# Substitutions in a minibinder against a sigma-70 factor

The target is an RNA polymerase sigma-70 factor from Rhodospirillales.

Target sequence: MQSGTPETDAALLRRIKAGDAAATALLVDQYLDRIVSYAFRMLSDRAEAEDVAQDTFIRLWRNLDKWRAEAPLIHWLHRVAYNLCIDRLRKKKPVSLEVTGEPADPFQNPAAALLGVELSEAVRAAIEELPDRQRAAIVFVHQEGMGNIETAAIMEISVEAVESLLSRGRRALRKSLAALRPELEGEI

Starting binder: DEVEALRELYARLAERIKKRKKKDDDDDDDEDIYSAFSTALLYYRIFLLRAGGKGGIREAFREAFREFVEQFEPLLSPRTRRLYEELLAQ

Predicted structure:
């Protein structure tokens, strides 16, 4: 990410601290949609994802002096968003009622021409079924394109722990998707 | 002038909405509008945070936000209206 280096982020944040509104717009334009997208993949609720993104950026503004140009700003933003998502997911877990994992209605058969749409929705649904930390690792690596080292730093766990989460998450995804299309097994 | 800077940010958001409406797919319009209004709300909160809520600047920021909302009034879903109703009621 050439335009998202620690040096360019630091320069942008210095302009923001000096009251430069154009710098504010540049930073939001550069990062906001990525944070919303990440939060949506974690929470499956657009309104909550937007709230997480807002809270993430407000926290950045309250802590402008504390950020250090040791890694791209997107890593810091993802760490805050990740923690907010995990907190929300833990608070929303059902207390007593367990919804059965079996789909009640797998029979919405669009025309064959729309099969690609069903595969995208199936992948999204399978990711939503992952345990929270497995889901986070999968989304960071496979949807945000981060390496294992970056993901470990964001999640504040060891690289070995990330590898374990990914291994389990990929296995679960392969099982979920194998019922629909066995040939999808290798694409996760 | 911070109010004018905020209006410029809202103009950028409005242009993004208009460009996306050139697409044929109406199914995404509500999500695009909701997202743009959420961003507009973020800008309002950031500007207030930096200005500290001084004097009448809060009202000037609210007016800028209202002008942005009015551009898209026919497109607003109930969900999107709820995003900003508390802001405009204050």
């Amino acid at each position: 990410m050439q335009s998202g280096t620690p040096e360019t982020d630091a320069a942008l944040l210095r302009r923001i601290k000096a009251g430069d509104a154009a710098a504010t717009a540049l930073l939001v334009d550069q990062y906001l949609d990525r944070i919303v997208s990440y939060a949506f993949r974690m929470l499956s609720d657009r309104a909550e994802a937007e709230d997480v993104a807002q809270d993430t950026f407000i926290r950045l503004w309250r802590n402008l002096d504390k950020w250090r140009a040791e890694a791209p700003l997107i890593h810091w933003l993802h760490r805050v968003a990740y923690n907010l998502c995990i907190d929300r997911l833990r608070k929303k877990k059902p207390v007593s009622l367990e919804v059965t994992g079996e789909p009640a209605d797998p029979f919405q058969n669009p025309a064959a021409a729309l099969l690609g749409v069903e595969l995208s929705e199936a992948v999204r649904a399978a990711i939503e079924e992952l345990p929270d930390r497995q889901r986070a690792a999968i989304v960071f690596v496979h949807q945000e394109g981060m390496g294992n080292i970056e993901t470990a730093a964001i999640m504040e766990i060891s690289v070995e722990a990330v590898e374990s989460l990914l291994s389990r998450g990929r296995r679960a995804l392969r099982k979920s998707l194998a019922a629909l299309r066995p040939e999808l097994e290798g694409e996760i | 002038d911070e109010v004018e800077a905020l209006r410029e940010l809202y103009a950028r958001l409005a242009e993004r909405i208009k460009k996306r409406k050139k697409k044929d797919d109406d199914d995404d319009d509500d999500e695009d509008i909701y997202s743009a209004f959420s961003t507009a709300l973020l800008y309002y909160r950031i500007f207030l945070l930096r200005a500290g809520g001084k004097g009448g600047i809060r009202e000037a920021f609210r007016e800028a936000f209202r002008e942005f909302v009015e551009q898209f009034e026919p497109l607003l879903s109930p969900r999107t209206r709820r995003l900003y109703e508390e802001l405009l009621a204050q």

Nothing here is measured in a lab: both the structures and the effects are computer predictions.

1. What do I46->S and R50->K do in the binder's second helix? Result: Computed binding drops sharply. Beforehand, I46 rests against target W61 and R50 grazes target I16; afterwards, the binder cannot be placed reliably. Small, polar serine probably covers the tryptophan poorly, though the two substitutions are not separated here.

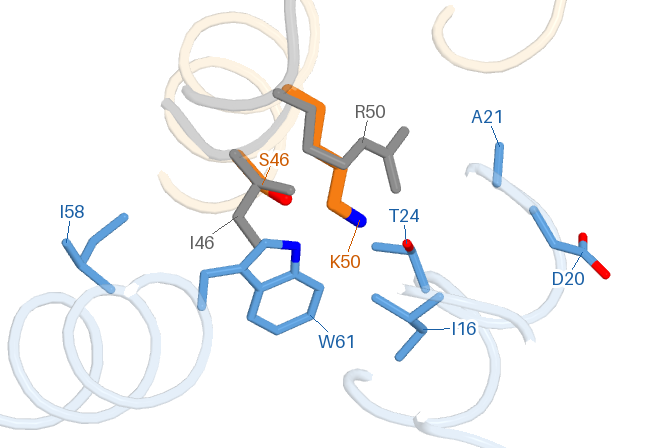
R50->K and I46->S overlaid on the earlier pose near target I16, T24 and W61, with old side chains gray, new ones orange and target residues blue. Here and below, any dashes link polar atoms that lie close in one sampled model; a bond that most other predictions lack is treated as absent in the text.

2. How does I46->E fare alone? Result: It is predicted to destabilize the complex severely, leaving no dependable binding pose. The likely cause is that a charged group, which prefers water, replaces the hydrocarbon lying against target W61.

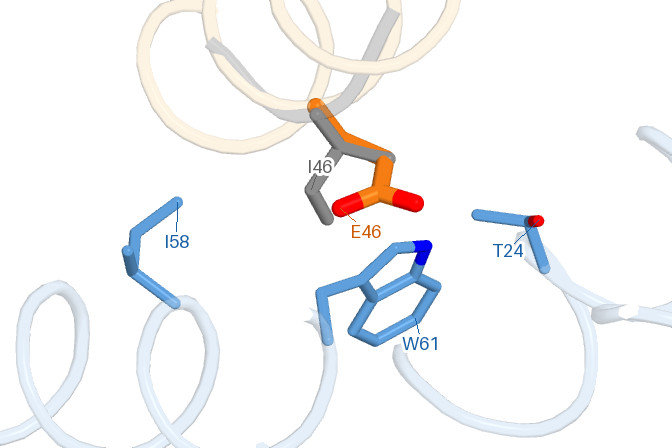
I46->E overlaid on the earlier pose, with target T24, I58 and W61.

3. What about L49->N, one turn along the helix? Result: This is expected to hurt. Leucine leans on target R62, while asparagine hydrogen-bonds to it and touches target I58. Binder Y34 also loses contact with target A47. An exposed hydrogen bond competes with water and may not repay the lost nonpolar surface.

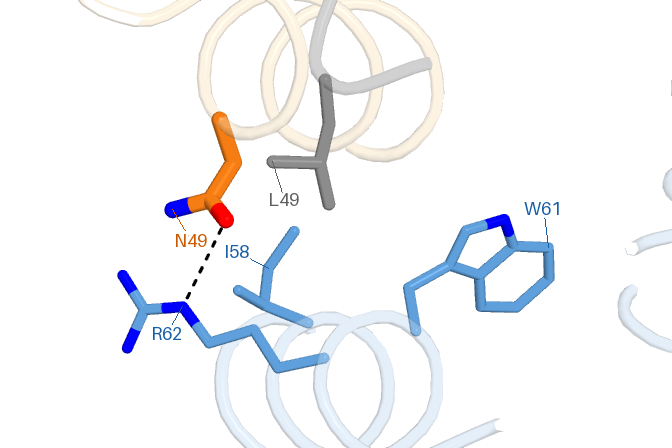
L49->N beside target I58, W61 and R62.

4. What happens with R16->I in the first helix and R45->I in the second? Result: Computed binding falls steeply, and no trustworthy pose emerges. In the starting design, R16 forms a salt bridge with target D29, while R45 pairs with target D55, hydrogen-bonds to Q54 and lies against I58. Isoleucine can make none of those polar links, which plausibly explains the drop.

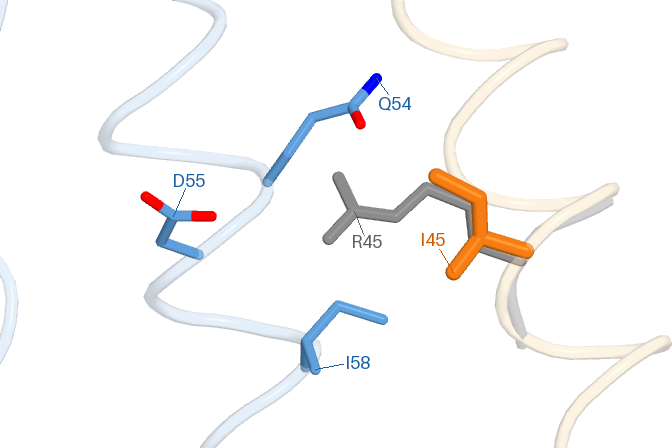
R45->I overlaid on the earlier pose, with target Q54, D55 and I58.

5. What does L9->I do in the first helix? Result: It is expected to help, and this becomes the best design so far. Both side chains contact target A25, and binder Y43 now reaches that alanine too. Isoleucine branches closer to the backbone, which may let the helices settle more snugly around this small residue.

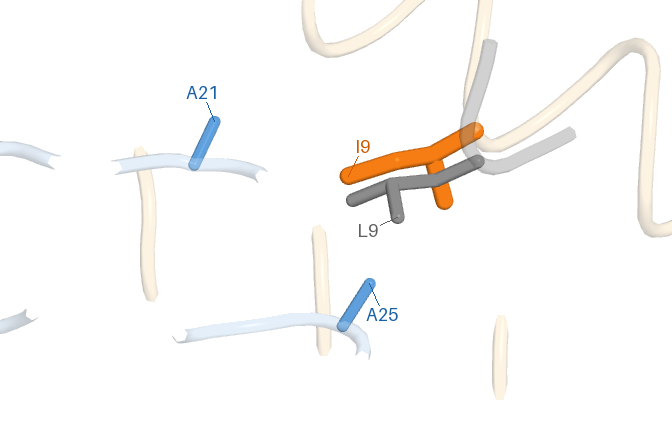
L9->I beside target A21 and A25.

6. With I9 in place, what follows from R12->H in the same helix? Result: Computed binding stays about level, and R12 is kept. Its salt bridge with target D29 disappears, and histidine finds no lasting partner. Binder R16 also pairs with D29, perhaps making the second bridge dispensable.

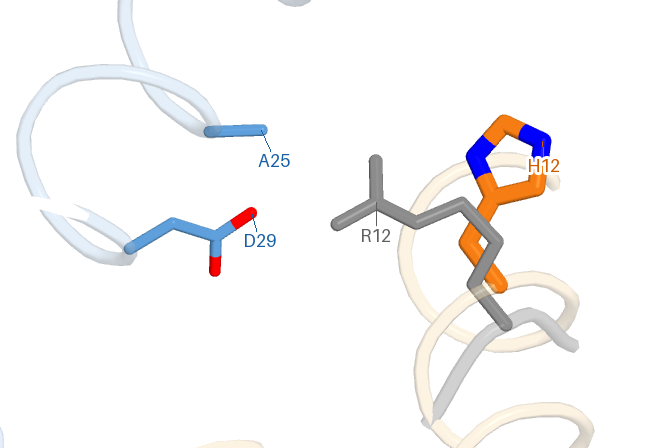
R12->H beside target A25 and D29.

7. How do S38->H and R50->Q affect the second helix's fit? Result: Together they are predicted to stabilize the complex, and both join I9 in the best design so far. Histidine gives up serine's side-chain hydrogen bonds to target E50 and Q54, but keeps the packing against E50 and the backbone hydrogen bond to Q54. Position 50 trades contact with target G19 and a hydrogen bond to T24 for a hydrogen bond to the backbone of target I16 and contact with W61. The shorter, neutral glutamine may suit that spot, but either substitution could be responsible.

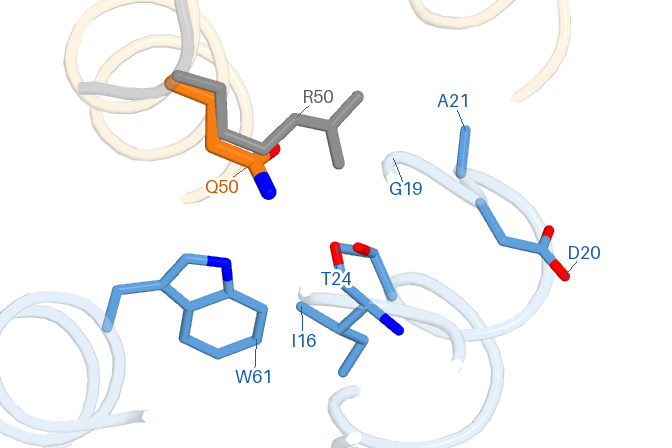
R50->Q among target I16, G19, T24 and W61.

8. What comes of E31->P and L41->I, both in the second helix? Result: Computed binding goes down, so neither is kept. A salt bridge from E31 to target R46 gives way to a backbone hydrogen bond. Position 41 still touches target Q54, but binder Q50 loses its bond to the target backbone. The lost polar links may account for the decline.

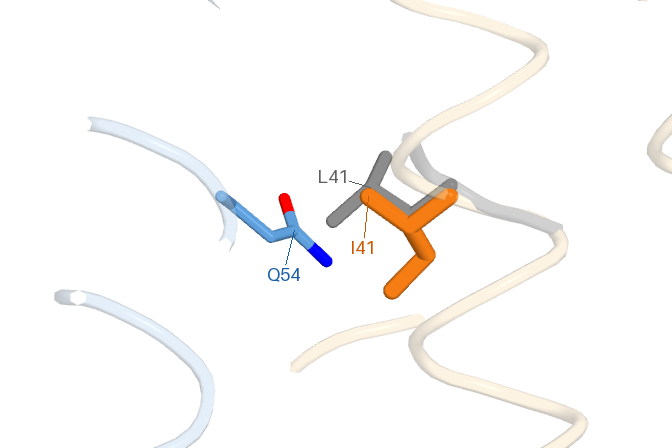
L41->I beside target Q54.

9. What about L42->K with L49->I, along the same helix? Result: The pair is expected to hurt badly, and the binder's placement becomes uncertain. In the best design so far, L42 nestles among target V28, L32, Q54, F57 and I58, while L49 meets target W61 and R62. Burying lysine's charge in that mostly oily pocket is the likelier problem, although I49 may contribute.

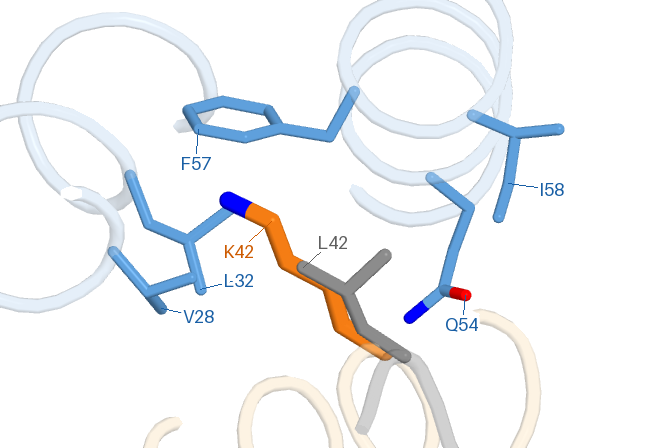
L42->K overlaid on the earlier pose, among target V28, L32, Q54, F57 and I58.

10. How does the design respond to R16->Q and L42->F? Result: A large fall in computed binding follows. Glutamine loses the salt bridge to target D29 and gains no steady replacement. Phenylalanine still meets target V28, Q54 and F57, but no longer L32 or I58. Binder H38 gains hydrogen bonds to target D51 and Q54, yet binder E31 and Y34 let go of target R46, and binder T39 leaves target L32. The bulky ring, the missing charge or both may shift the binder.

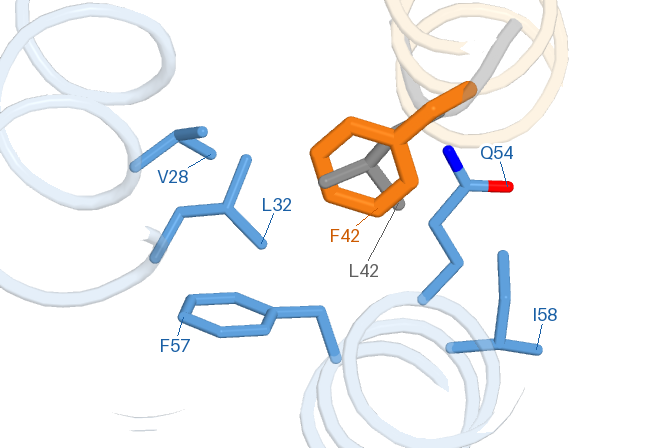
L42->F among target V28, L32, Q54, F57 and I58.

11. What is the effect of I9->Y and R45->Q, one in each helix? Result: They are predicted to destabilize the complex greatly. Tyrosine stays against target A25 and adds a hydrogen bond to D29. Glutamine only brushes target Q54 and I58, without arginine's hydrogen bond to Q54 or salt bridge to D55. Binder S35 and F47 pick up target E50 and A21, while binder L42, I46 and L49 lose target V28, T24 and R62, respectively. The new contacts apparently cannot offset a loosened center.

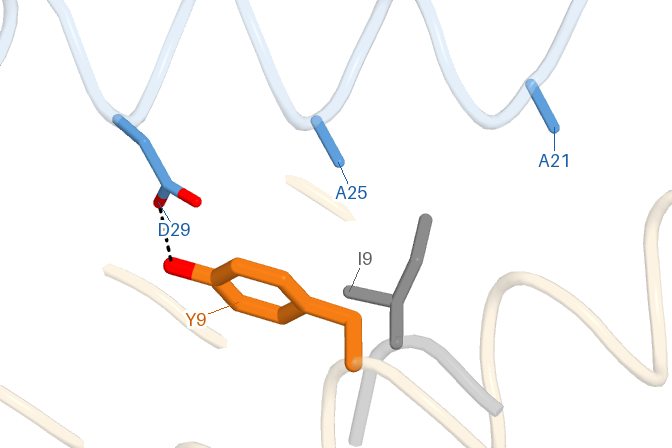
I9->Y beside target A21, A25 and D29.

12. What does Y43->D do in the middle of the second helix? Result: Computed binding plunges, with no convincing arrangement of the complex. The tyrosine spans target T24, A25 and V28. Aspartate is probably too short and polar to cover that patch, and nearby target D29 may repel it.

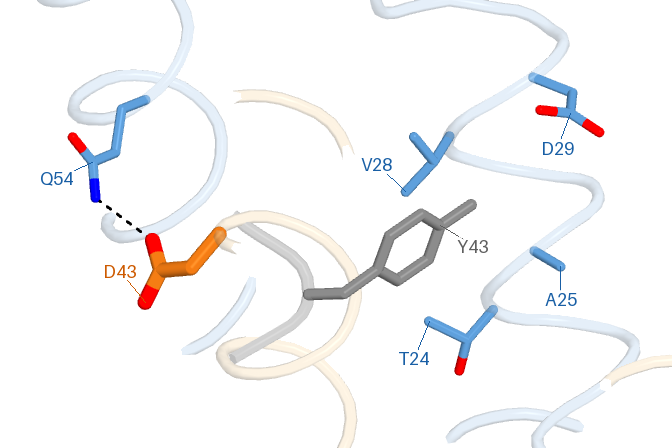
Y43->D overlaid on the earlier pose, with target T24, A25, V28 and D29.

13. How does L41->K fare? Result: It is expected to make little difference, and L41 stays. Lysine lies against target Q54 as leucine does, and binder H38 gains a hydrogen bond to that glutamine. Position 41 may be open enough for lysine's carbon chain to make contact while its charge remains in water.

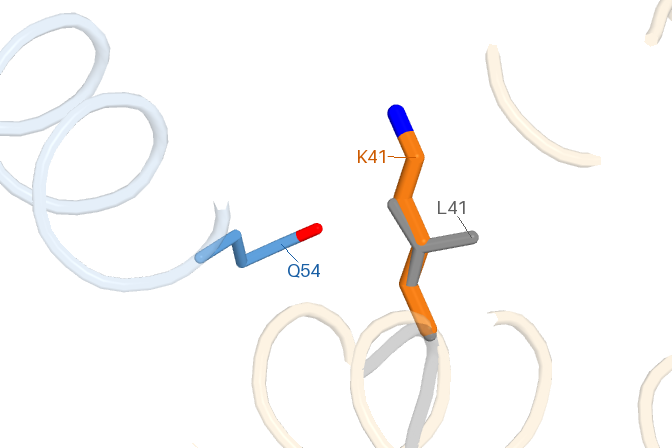
L41->K beside target Q54.

14. What happens with A5->K, early in the first helix? Result: Predicted stability is essentially unchanged, so the substitution is not carried forward. Alanine only skims target A21, whereas lysine rests against it and hydrogen-bonds to the backbone of target G19. Meanwhile, binder Q50 loses its bond to target I16, so gain and loss may cancel.

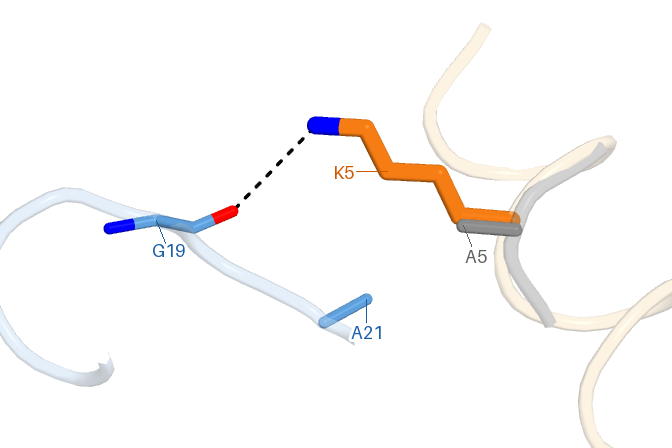
A5->K beside target G19 and A21.

15. What do R16->Y and I46->Q do together? Result: They are expected to hurt a great deal, and the complex cannot be modelled with confidence. Tyrosine removes a positive charge opposite target D29, and glutamine puts a polar amide where isoleucine meets target T24 and W61. Either could be costly, and both echo earlier designs that alter these positions.

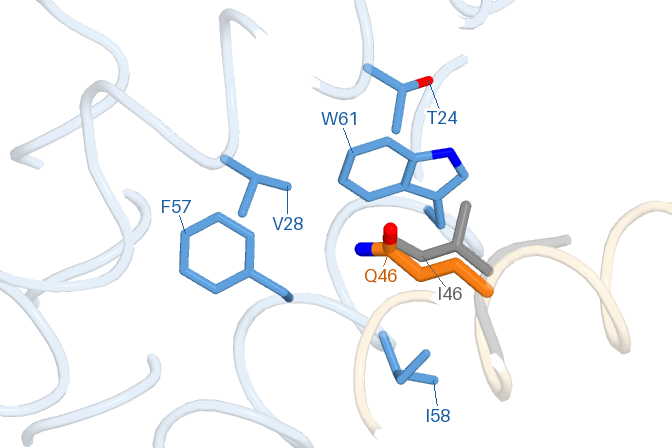
I46->Q overlaid on the earlier pose, with target T24, V28, F57, I58 and W61.

The best design overall is design 7, which carries L9->I, S38->H and R50->Q. Its computed binding is far better than that of the starting design, and its interface is predicted with confidence.

Final binder: DEVEALREIYARLAERIKKRKKKDDDDDDDEDIYSAFHTALLYYRIFLLQAGGKGGIREAFREAFREFVEQFEPLLSPRTRRLYEELLAQ

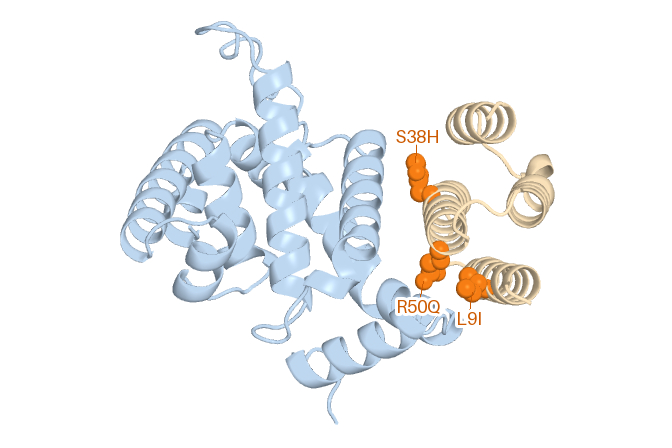
The whole final complex, with the target pale blue, the binder pale orange and the substituted side chains I9, H38 and Q50 as orange spheres.

What does this target want from a binder? The predictions favor a helix with a well-fitted nonpolar face. L42 fills the pocket lined by target V28, L32, F57 and I58, and Y43 lays its ring across target T24, A25 and V28. I46 and L49 supply aliphatic surface around target W61 and R62. Single substitutions support the roles of positions 43, 46 and 49, while the case for leucine at 42 rests on its contacts and on paired substitutions.

Around that face, the predictions favor complementary charges: binder R16 opposite target D29, R45 opposite target D55, and E31 opposite target R46. Each is altered only alongside another residue, so its individual worth is uncertain. They also favor isoleucine over leucine at position 9, against target A25, and the combination of H38 by target E50 with Q50 by target I16 and W61. Positions 5, 12 and 41 each tolerate the single substitution tried there.

The predictions argue against polar or charged side chains on the nonpolar face and, more tentatively, against a bulky ring at 42 or removing the arginines at 16 and 45. They give little reason to chase extra hydrogen bonds at the expense of central packing.